Client: My target is large ribosomal subunit protein uL24 from Roseiflexus sp. My antibody Fv is modelled against a site formed by several strands and their neighbouring loops.

Target: MHVKTGDEVLIITGKDRGKRGKIKEARPKEQRVIVEGLNIVKRHMKPRGPTRPGGIIEMEAPIHVSNVMLICPTCGRASRTGHRFLEETDHKGRPKKVRYCKACDAVIDE

Starting Fv: VH: QVQLVQSGAEVKKPGASVKVSCKAFGYTFTKNVIHWVRQAPGQGLEWVGWIHPKKGKTNYAQKFQGRVTMTRDTSISTAYMELSRLRSDDTAVYYCARYVLGRPLKIIWGQGTMVTVSS VL: DIQMTQSPSSVSASVGDRVTIACRASESIILLLNWYQQRPGKAPQLLIYAADELASGVPSRFSGSGSGTDFTLTINSLQPEDFATYYCQQDLDDPLTFGGGTKLEIK

Backbone model:
């Protein structure tokens, strides 16, 4: 996925289009993310024991990654990302792979 | 709180060079790209390029490739744009600008520097 | 390069009028469109970003709409301080490109 937990993103479709938020949780297998405070839905929940009361609760529903763009922490633009290998290696001797901002060419990871 | 302050107006002859400065206040200078945009009298806005202050990486509009050089001095939080082999159609107000990360988005502009090229 | 075509180039209107300004991109820019207001002798100021999001401190009489290639800026109930030139700008790809501008004159 082009985004990770902790990234700031722009929503590009749907009811929250134009809104920005931080990724709270990434779900790579589903190609979805949960963005803090966005895509709020209401769910009817049945009670599930004394500590899980029922009722209507509000929660962030997952958003498909095709509907978000990374906001680059360096230039502030909503941008597409690329990948680049650093000279630095990981613990297995492989070159570290990092994301970079296609708008300003800054490394995003770190 | 974030502010960009540019150098004063310049009058130059054709063939000369001009170097405009853009000093940053109220943020960590090396964190953000500085854009340069110009506006000829009575005309629209034209993007010149950007510089990333941390490593000095640049990207220039093709029109200015070979004549523009963007630099910075991180010790004084200042970006520079130098334009060489000046022509009369380089007469314009030159602006620096940057994004301020946040919600909502904010863009800070310098006050502009008038560069006049005349014989 | 992504060309931005802005229309009209000028408009003359009265206080209280509703004004619309169109901006068209030569290819899809998703919703990555900014609108700027520039008063005479001043630097441009961000008015709208992401096609329809108001920048900080911008009055609610301003609104934006559109996606893809066709975008609109609307000023409801025009005020004397809205007398300025307006520019659209795509923020998808370098080189960043601007519309030609729309000069708003008060009758």
């Amino acid at each position: 996925m082009h985004v990770k937990t902790g990234d700031e993103v722009l929503i590009i479709t749907g009811k929250d289009r134009g809104k920005r938020g931080k990724i709270k949780e990434a779900r790579p297998k589903e190609q979805r993310v949960i963005v803090e405070g966005l895509n709020i839905v209401k769910r009817h929940m049945k009670p599930r024991g004394p500590t899980r009361p029922g009722g209507i609760i509000e929660m962030e529903a997952p958003i498909h990654v095709s509907n978000v763009m990374l906001i680059c922490p360096t230039c502030g633009r909503a941008s597409r990302t690329g990948h680049r290998f650093l000279e630095e290696t990981d613990h297995k001797g492989r070159p570290k792979k990092v994301r970079y901002c296609k708008a300003c060419d800054a490394v995003i990871d770190e | 709180q974030v502010q960009l302050v540019q150098s004063g107006a310049e009058v130059k002859k054709p063939g000369a060079s001009v170097k405009v400065s853009c000093k940053a206040f109220g943020y960590t200078f090396t964190k953000n790209v500085i854009h340069w945009v110009r506006q000829a009298p009575g005309q629209g806005l034209e993007w010149v390029g950007w510089i990333h202050p941390k490593k000095g990486k640049t990207n220039y509009a093709q029109k200015f490739q070979g004549r523009v050089t963007m630099t910075r001095d991180t010790s004084i939080s200042t970006a520079y744009m130098e334009l060489s082999r000046l022509r009369s159609d380089d007469t314009a107000v030159y602006y620096c600008a940057r994004y301020v990360l946040g919600r909502p988005l904010k863009i800070i502009w310098g006050q502009g520097t008038m560069v006049t090229v005349s014989s | 390069d992504i060309q931005m075509t802005q229309s009209p180039s000028s408009v003359s209107a009265s206080v209280g009028d509703r004004v619309t300004i169109a901006c068209r991109a030569s290819e899809s820019i998703i919703l990555l469109l900014n609108w700027y207001q520039q008063r005479p002798g001043k630097a441009p100021q961000l008015l709208i970003y992401a096609a329809d999001e108001l920048a900080s401190g911008v009055p609610s009489r301003f609104s934006g709409s559109g996606s893809g290639t066709d975008f609109t800026l609307t000023i409801n109930s025009l005020q004397p301080e809205d007398f300025a030139t307006y520019y659209c700008q795509q923020d998808l790809d370098d080189p960043l490109t601007f519309g030609g501008g729309t000069k708003l004159e008060i009758k």

Consultant: The structures and outcomes here are all computer predictions, not measurements. HC and LC mark the antibody's heavy and light chains, each numbered sequentially, and unprefixed residues belong to the target.

Client: What does LC L31I do? The leucine rests against Leu10, Ile12 and Arg17.

Consultant: It is predicted to improve binding and enters the parent sequence. Isoleucine touches the same residues, so its branching may simply fit this largely hydrophobic patch better.

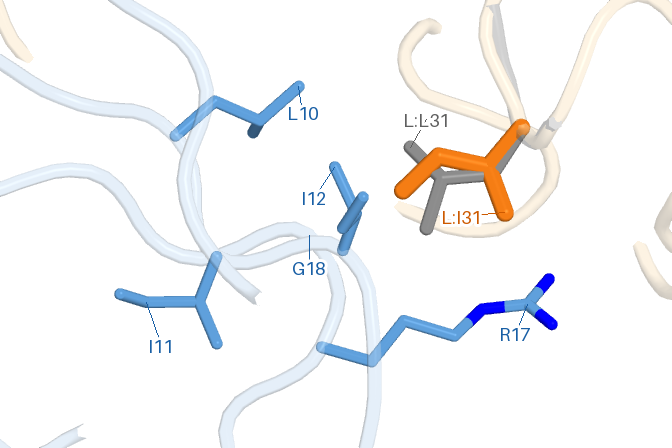
LC L31I near Leu10, Ile12 and Arg17, with the old side chain gray, the new one orange and target residues blue. These views use one predicted model apiece and draw its polar contacts as dashes; only those that persist from model to model count as bonds in the text.

Client: And HC L101A + LC E53Q? The leucine contacts Pro73 and Gly76, while the glutamate touches Gly18 and salt-bridges Lys19.

Consultant: The pair is predicted to be neutral, so the parent sequence stands. Alanine grazes Gly76 and glutamine keeps only Gly18, suggesting that the lost contacts are dispensable or compensated.

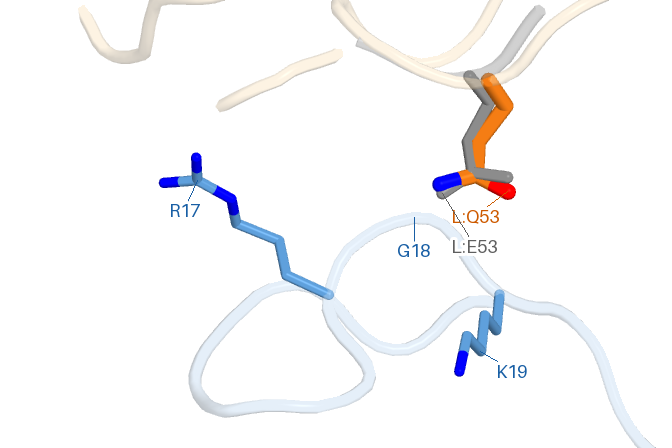
LC E53Q beside Arg17, Gly18 and Lys19.

Client: LC E53Y + LC D94W replaces the acids paired with Lys19 and Arg77. What happens?

Consultant: It is far inferior by the score. No reliable placement emerges; trading two salt bridges for bulky rings may spoil both charge pairing and fit.

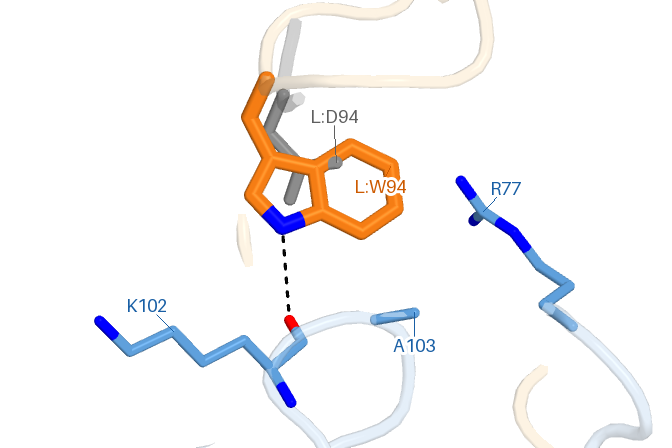
LC D94W near Arg77, Lys102 and Ala103, with the old binder laid onto the new pose.

Client: What about HC Y99M + LC L32Y? The original tyrosine lies against Cys75, Gly76 and Arg77, and the leucine against Met69.

Consultant: This is predicted to impair binding severely. The resulting pose is uncertain, so contacts cannot tell us which mutation is responsible.

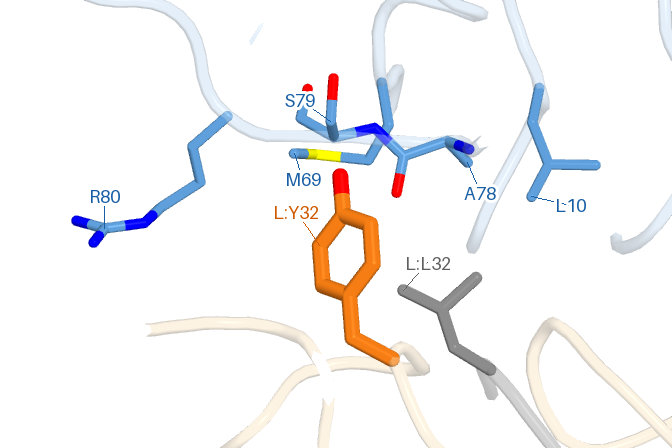
LC L32Y near Leu10, Met69 and Ala78.

Client: In HC H52N + HC R103P, the histidine touches Thr74, while the arginine salt-bridges Glu8 and lies along Arg20 and Gly21. How does that fare?

Consultant: It is predicted to be deleterious. Asparagine hydrogen-bonds to the Cys104 backbone, but proline holds no stable contact, and that loss probably outweighs the gain.

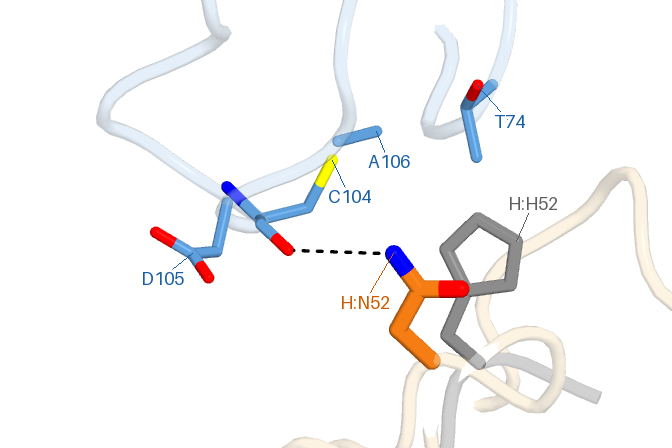
HC H52N near Thr74, Cys104 and Asp105.

Client: HC R103E + LC L96W changes that same arginine and a leucine touching Arg77. The result?

Consultant: It is inferior by the score. Glutamate only brushes Arg20, and tryptophan hardly meets Arg77. An acid cannot pair with Glu8, which may contribute.

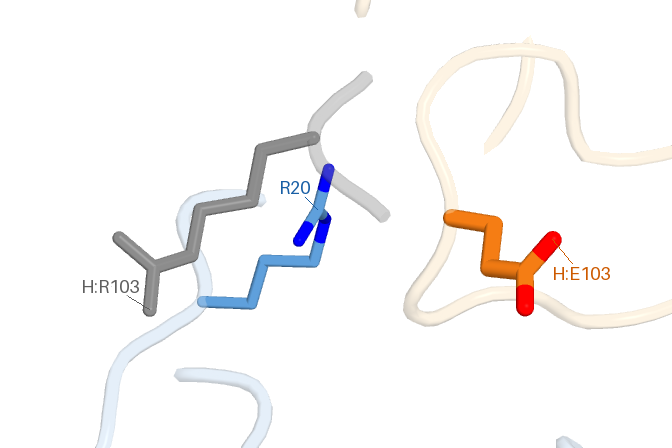
HC R103E near Arg20, with the old binder laid onto the new pose.

Client: How about HC H52N + HC L105G, whose original residues contact Thr74 and Arg20, respectively?

Consultant: That is predicted to impair binding. The binder shifts, asparagine bonds to the Thr74 backbone, and glycine makes no lasting contact. Added loop flexibility could be involved.

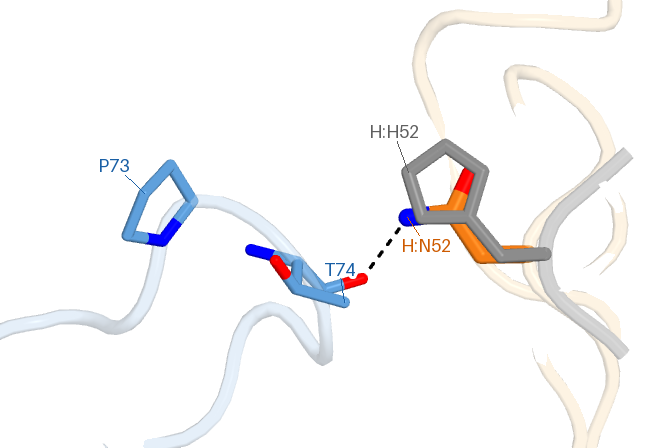
HC H52N near Pro73 and Thr74, with the old binder laid onto the new pose.

Client: And LC D93Q, where the aspartate just grazes Arg77?

Consultant: It is predicted to be neutral and is not kept. Glutamine is equally peripheral, so this charge seems unimportant.

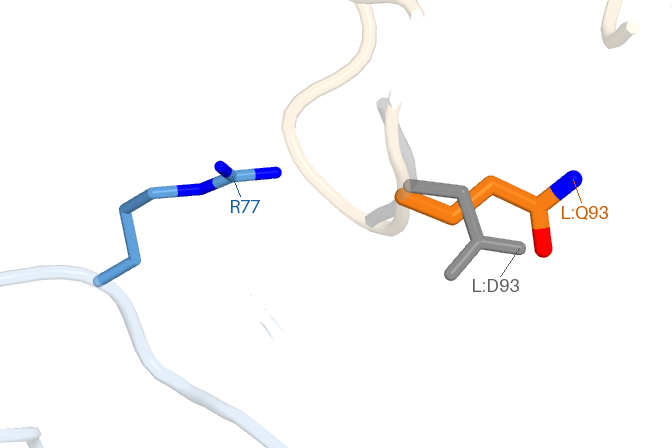
LC D93Q beside Arg77.

Client: HC Y99F + HC L101A alters two residues that together cover Pro73 and Cys75 through Arg77. What follows?

Consultant: It is predicted to be strongly deleterious. Phenylalanine only skims Cys75 and Arg77, while alanine contacts Gly76. The alanine appears in an earlier neutral pair, so I suspect the missing tyrosine hydroxyl, which may help seat the ring.

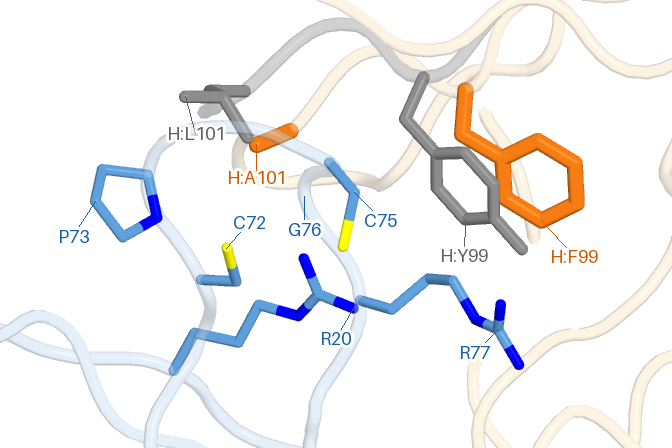
HC Y99F + HC L101A near Pro73, Cys75, Gly76 and Arg77.

Client: What of HC K31H? The lysine scarcely reaches Pro73 and Thr74.

Consultant: It is level by the score, leaving the parent sequence unchanged. Histidine makes similarly faint contact, as might be expected at the interface's edge.

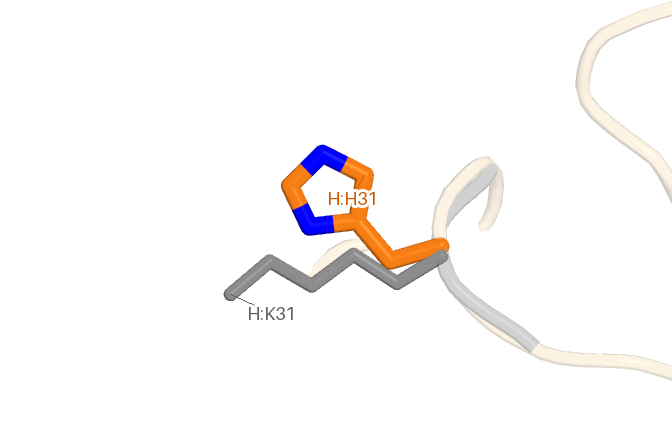
HC K31H, with no target residue close enough to draw.

Client: HC Y99F + LC D52N changes the tyrosine on Cys75 through Arg77 and an aspartate salt-bridged to Arg17. How does it compare?

Consultant: It is inferior by the score. Both replacements make only glancing contact, and Arg17 loses its contacts with LC Ile31 and the LC Gly66 backbone. Loosening at either site could explain it.

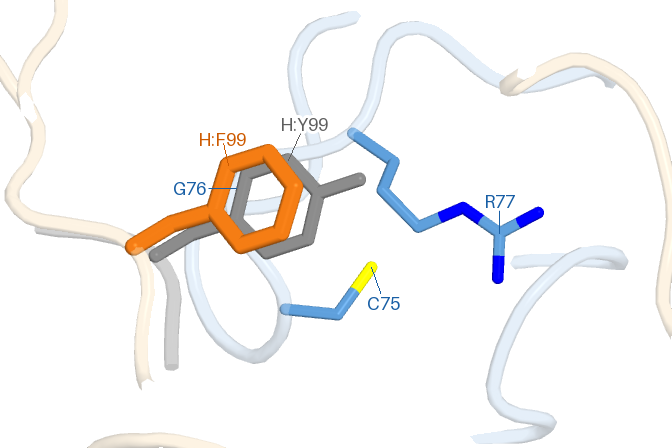
HC Y99F beside Cys75, Gly76 and Arg77.

Client: And LC A50Y + LC D93N? The alanine lightly touches Leu10, Arg17 and Gly18, and the aspartate grazes Arg77.

Consultant: This round is predicted to impair binding greatly. There is no dependable pose to inspect, but LC position 93 tolerates glutamine, so crowding by the tyrosine is plausible.

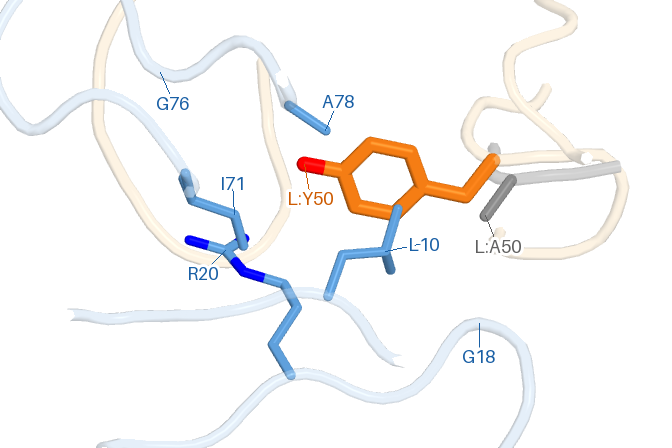
LC A50Y near Leu10, Gly18 and Arg20.

Client: What does HC L101A do alone, given the leucine's contacts with Pro73 and Gly76?

Consultant: It is predicted to be neutral and is not adopted. Alanine has no persistent contact, suggesting that the leucine's packing adds little.

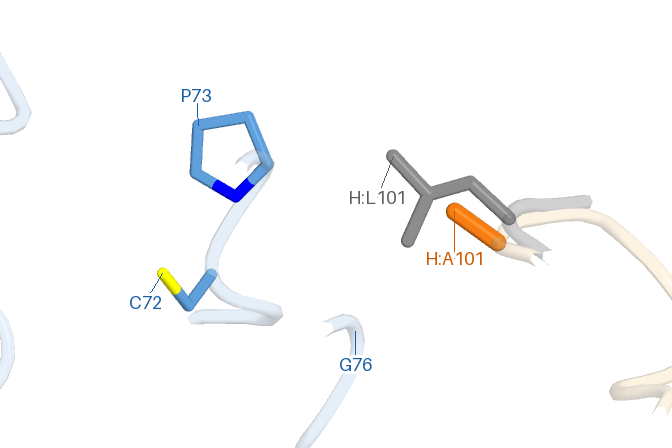
HC L101A near Cys72, Pro73 and Gly76.

Client: Then HC Y99F + LC E53Q? The tyrosine covers Cys75 through Arg77, and the glutamate meets Gly18 and Lys19.

Consultant: The combination is predicted to be deleterious. Phenylalanine merely brushes Cys75, and glutamine retains only Gly18. Every pair containing this phenylalanine falls behind, which implicates it without isolating it.

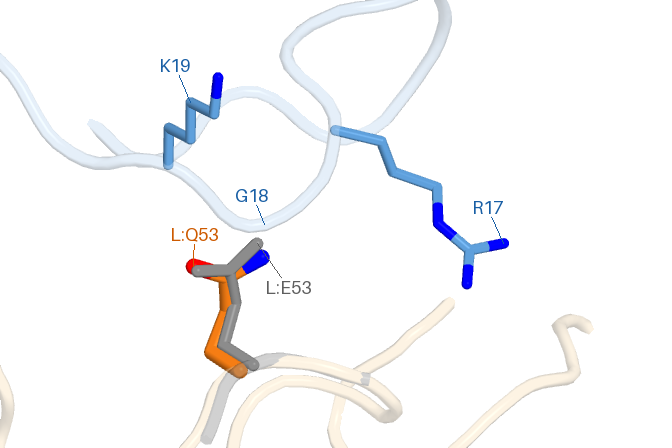
LC E53Q near Arg17, Gly18 and Lys19.

Client: HC H52D + LC E53Q replaces the histidine on Thr74 and that same glutamate on Gly18 and Lys19. What happens?

Consultant: It is superior by the score and becomes the parent sequence. Aspartate hardly touches Thr74, but glutamine hydrogen-bonds to the Arg17 backbone. HC Asn32 gains a bond to the Pro73 backbone, and HC Val33 pairs backbone to backbone with Thr74. These bonds may explain the gain, though neither mutation earns sole credit.

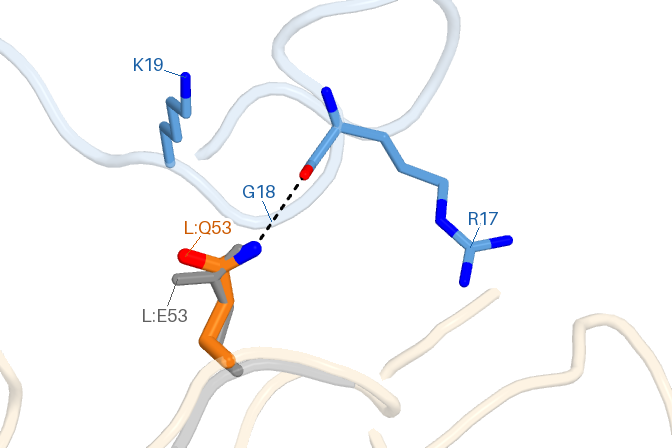
LC E53Q alongside Arg17, Gly18 and Lys19.

Client: How does HC R103Y + LC L96S fare? The arginine engages Glu8, Arg20 and Gly21, and the leucine meets Arg77.

Consultant: It is far inferior by the score. Tyrosine only grazes Lys19, serine scarcely reaches Arg77, and HC Asn32 loses its bonds to the target backbone. Disturbing several patches together probably accounts for the drop.

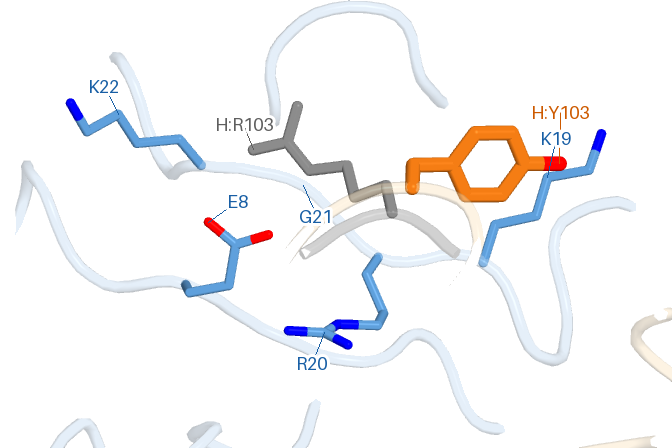
HC R103Y near Glu8, Lys19 and Arg20.

Client: And HC R103P alone, starting from those same arginine contacts?

Consultant: It is predicted to impair binding. Proline makes only faint contact with Glu8 and Arg20, and LC Asp91 loses its salt bridge to Arg77. The arginine's reach and charge likely matter, although proline may also distort the loop.

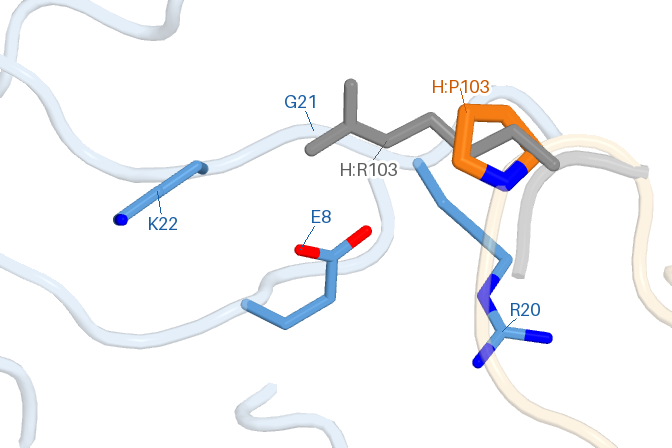
HC R103P near Glu8, Arg20 and Gly21.

Client: What about HC N32S + LC D52N? The original asparagine bonds to the Pro73 and Thr74 backbone, and the aspartate salt-bridges Arg17.

Consultant: The pair is predicted to be slightly beneficial and is carried forward. Serine just brushes Thr74, while LC Asn52 bonds to the Arg17 backbone and LC Gln53 gains contact with Lys19. These gains may offset the losses, which include the LC Gly66 bond to Arg17, but the two mutations' effects cannot be separated.

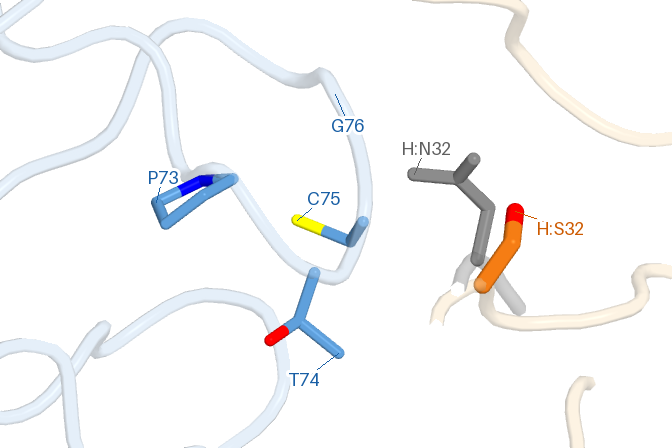
HC N32S near Pro73, Thr74 and Cys75.

Client: Which design is best overall?

Consultant: The one carrying HC N32S + HC H52D + LC L31I + LC D52N + LC E53Q. It is far superior to the start by the score, and its interface is modelled with confidence.

Final Fv: VH: QVQLVQSGAEVKKPGASVKVSCKAFGYTFTKSVIHWVRQAPGQGLEWVGWIDPKKGKTNYAQKFQGRVTMTRDTSISTAYMELSRLRSDDTAVYYCARYVLGRPLKIIWGQGTMVTVSS VL: DIQMTQSPSSVSASVGDRVTIACRASESIIILLNWYQQRPGKAPQLLIYAANQLASGVPSRFSGSGSGTDFTLTINSLQPEDFATYYCQQDLDDPLTFGGGTKLEIK

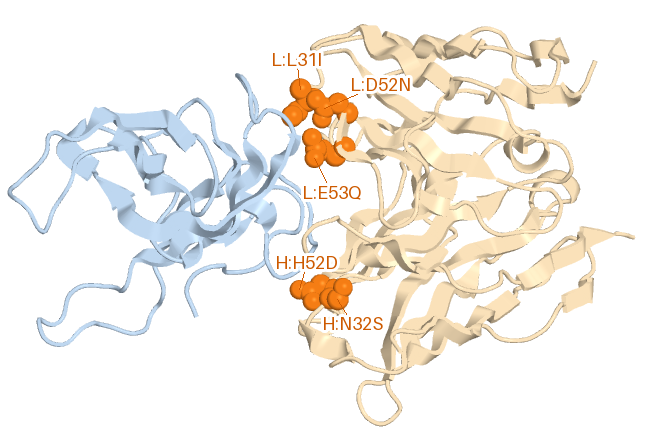
The final complex, with the target pale blue, the binder pale orange and side chains that differ from the start as orange spheres.

Client: So what does this target want from a binder?

Consultant: The predictions favor a long, positive side chain, HC Arg103, facing Glu8, and probably HC Tyr99 against Gly76 and Arg77. They prefer LC Ile31 to leucine on Leu10 and Ile12. In the best design, aliphatic LC Ile30 and LC Leu32 cover Met69, while acidic LC Asp91 and LC Asp94 pair with Arg77 beside LC Leu96. The amides of LC Asn52 and LC Gln53 suit the Arg17 backbone, though that support comes only from paired mutations.

HC positions 31 and 101 and LC position 93 show some tolerance. The predictions argue against replacing HC Arg103 and, on evidence from pairs, against replacing HC Tyr99, reducing HC Leu105 to glycine, or putting bulky aromatics at LC positions 32, 50, 53, 94 and 96.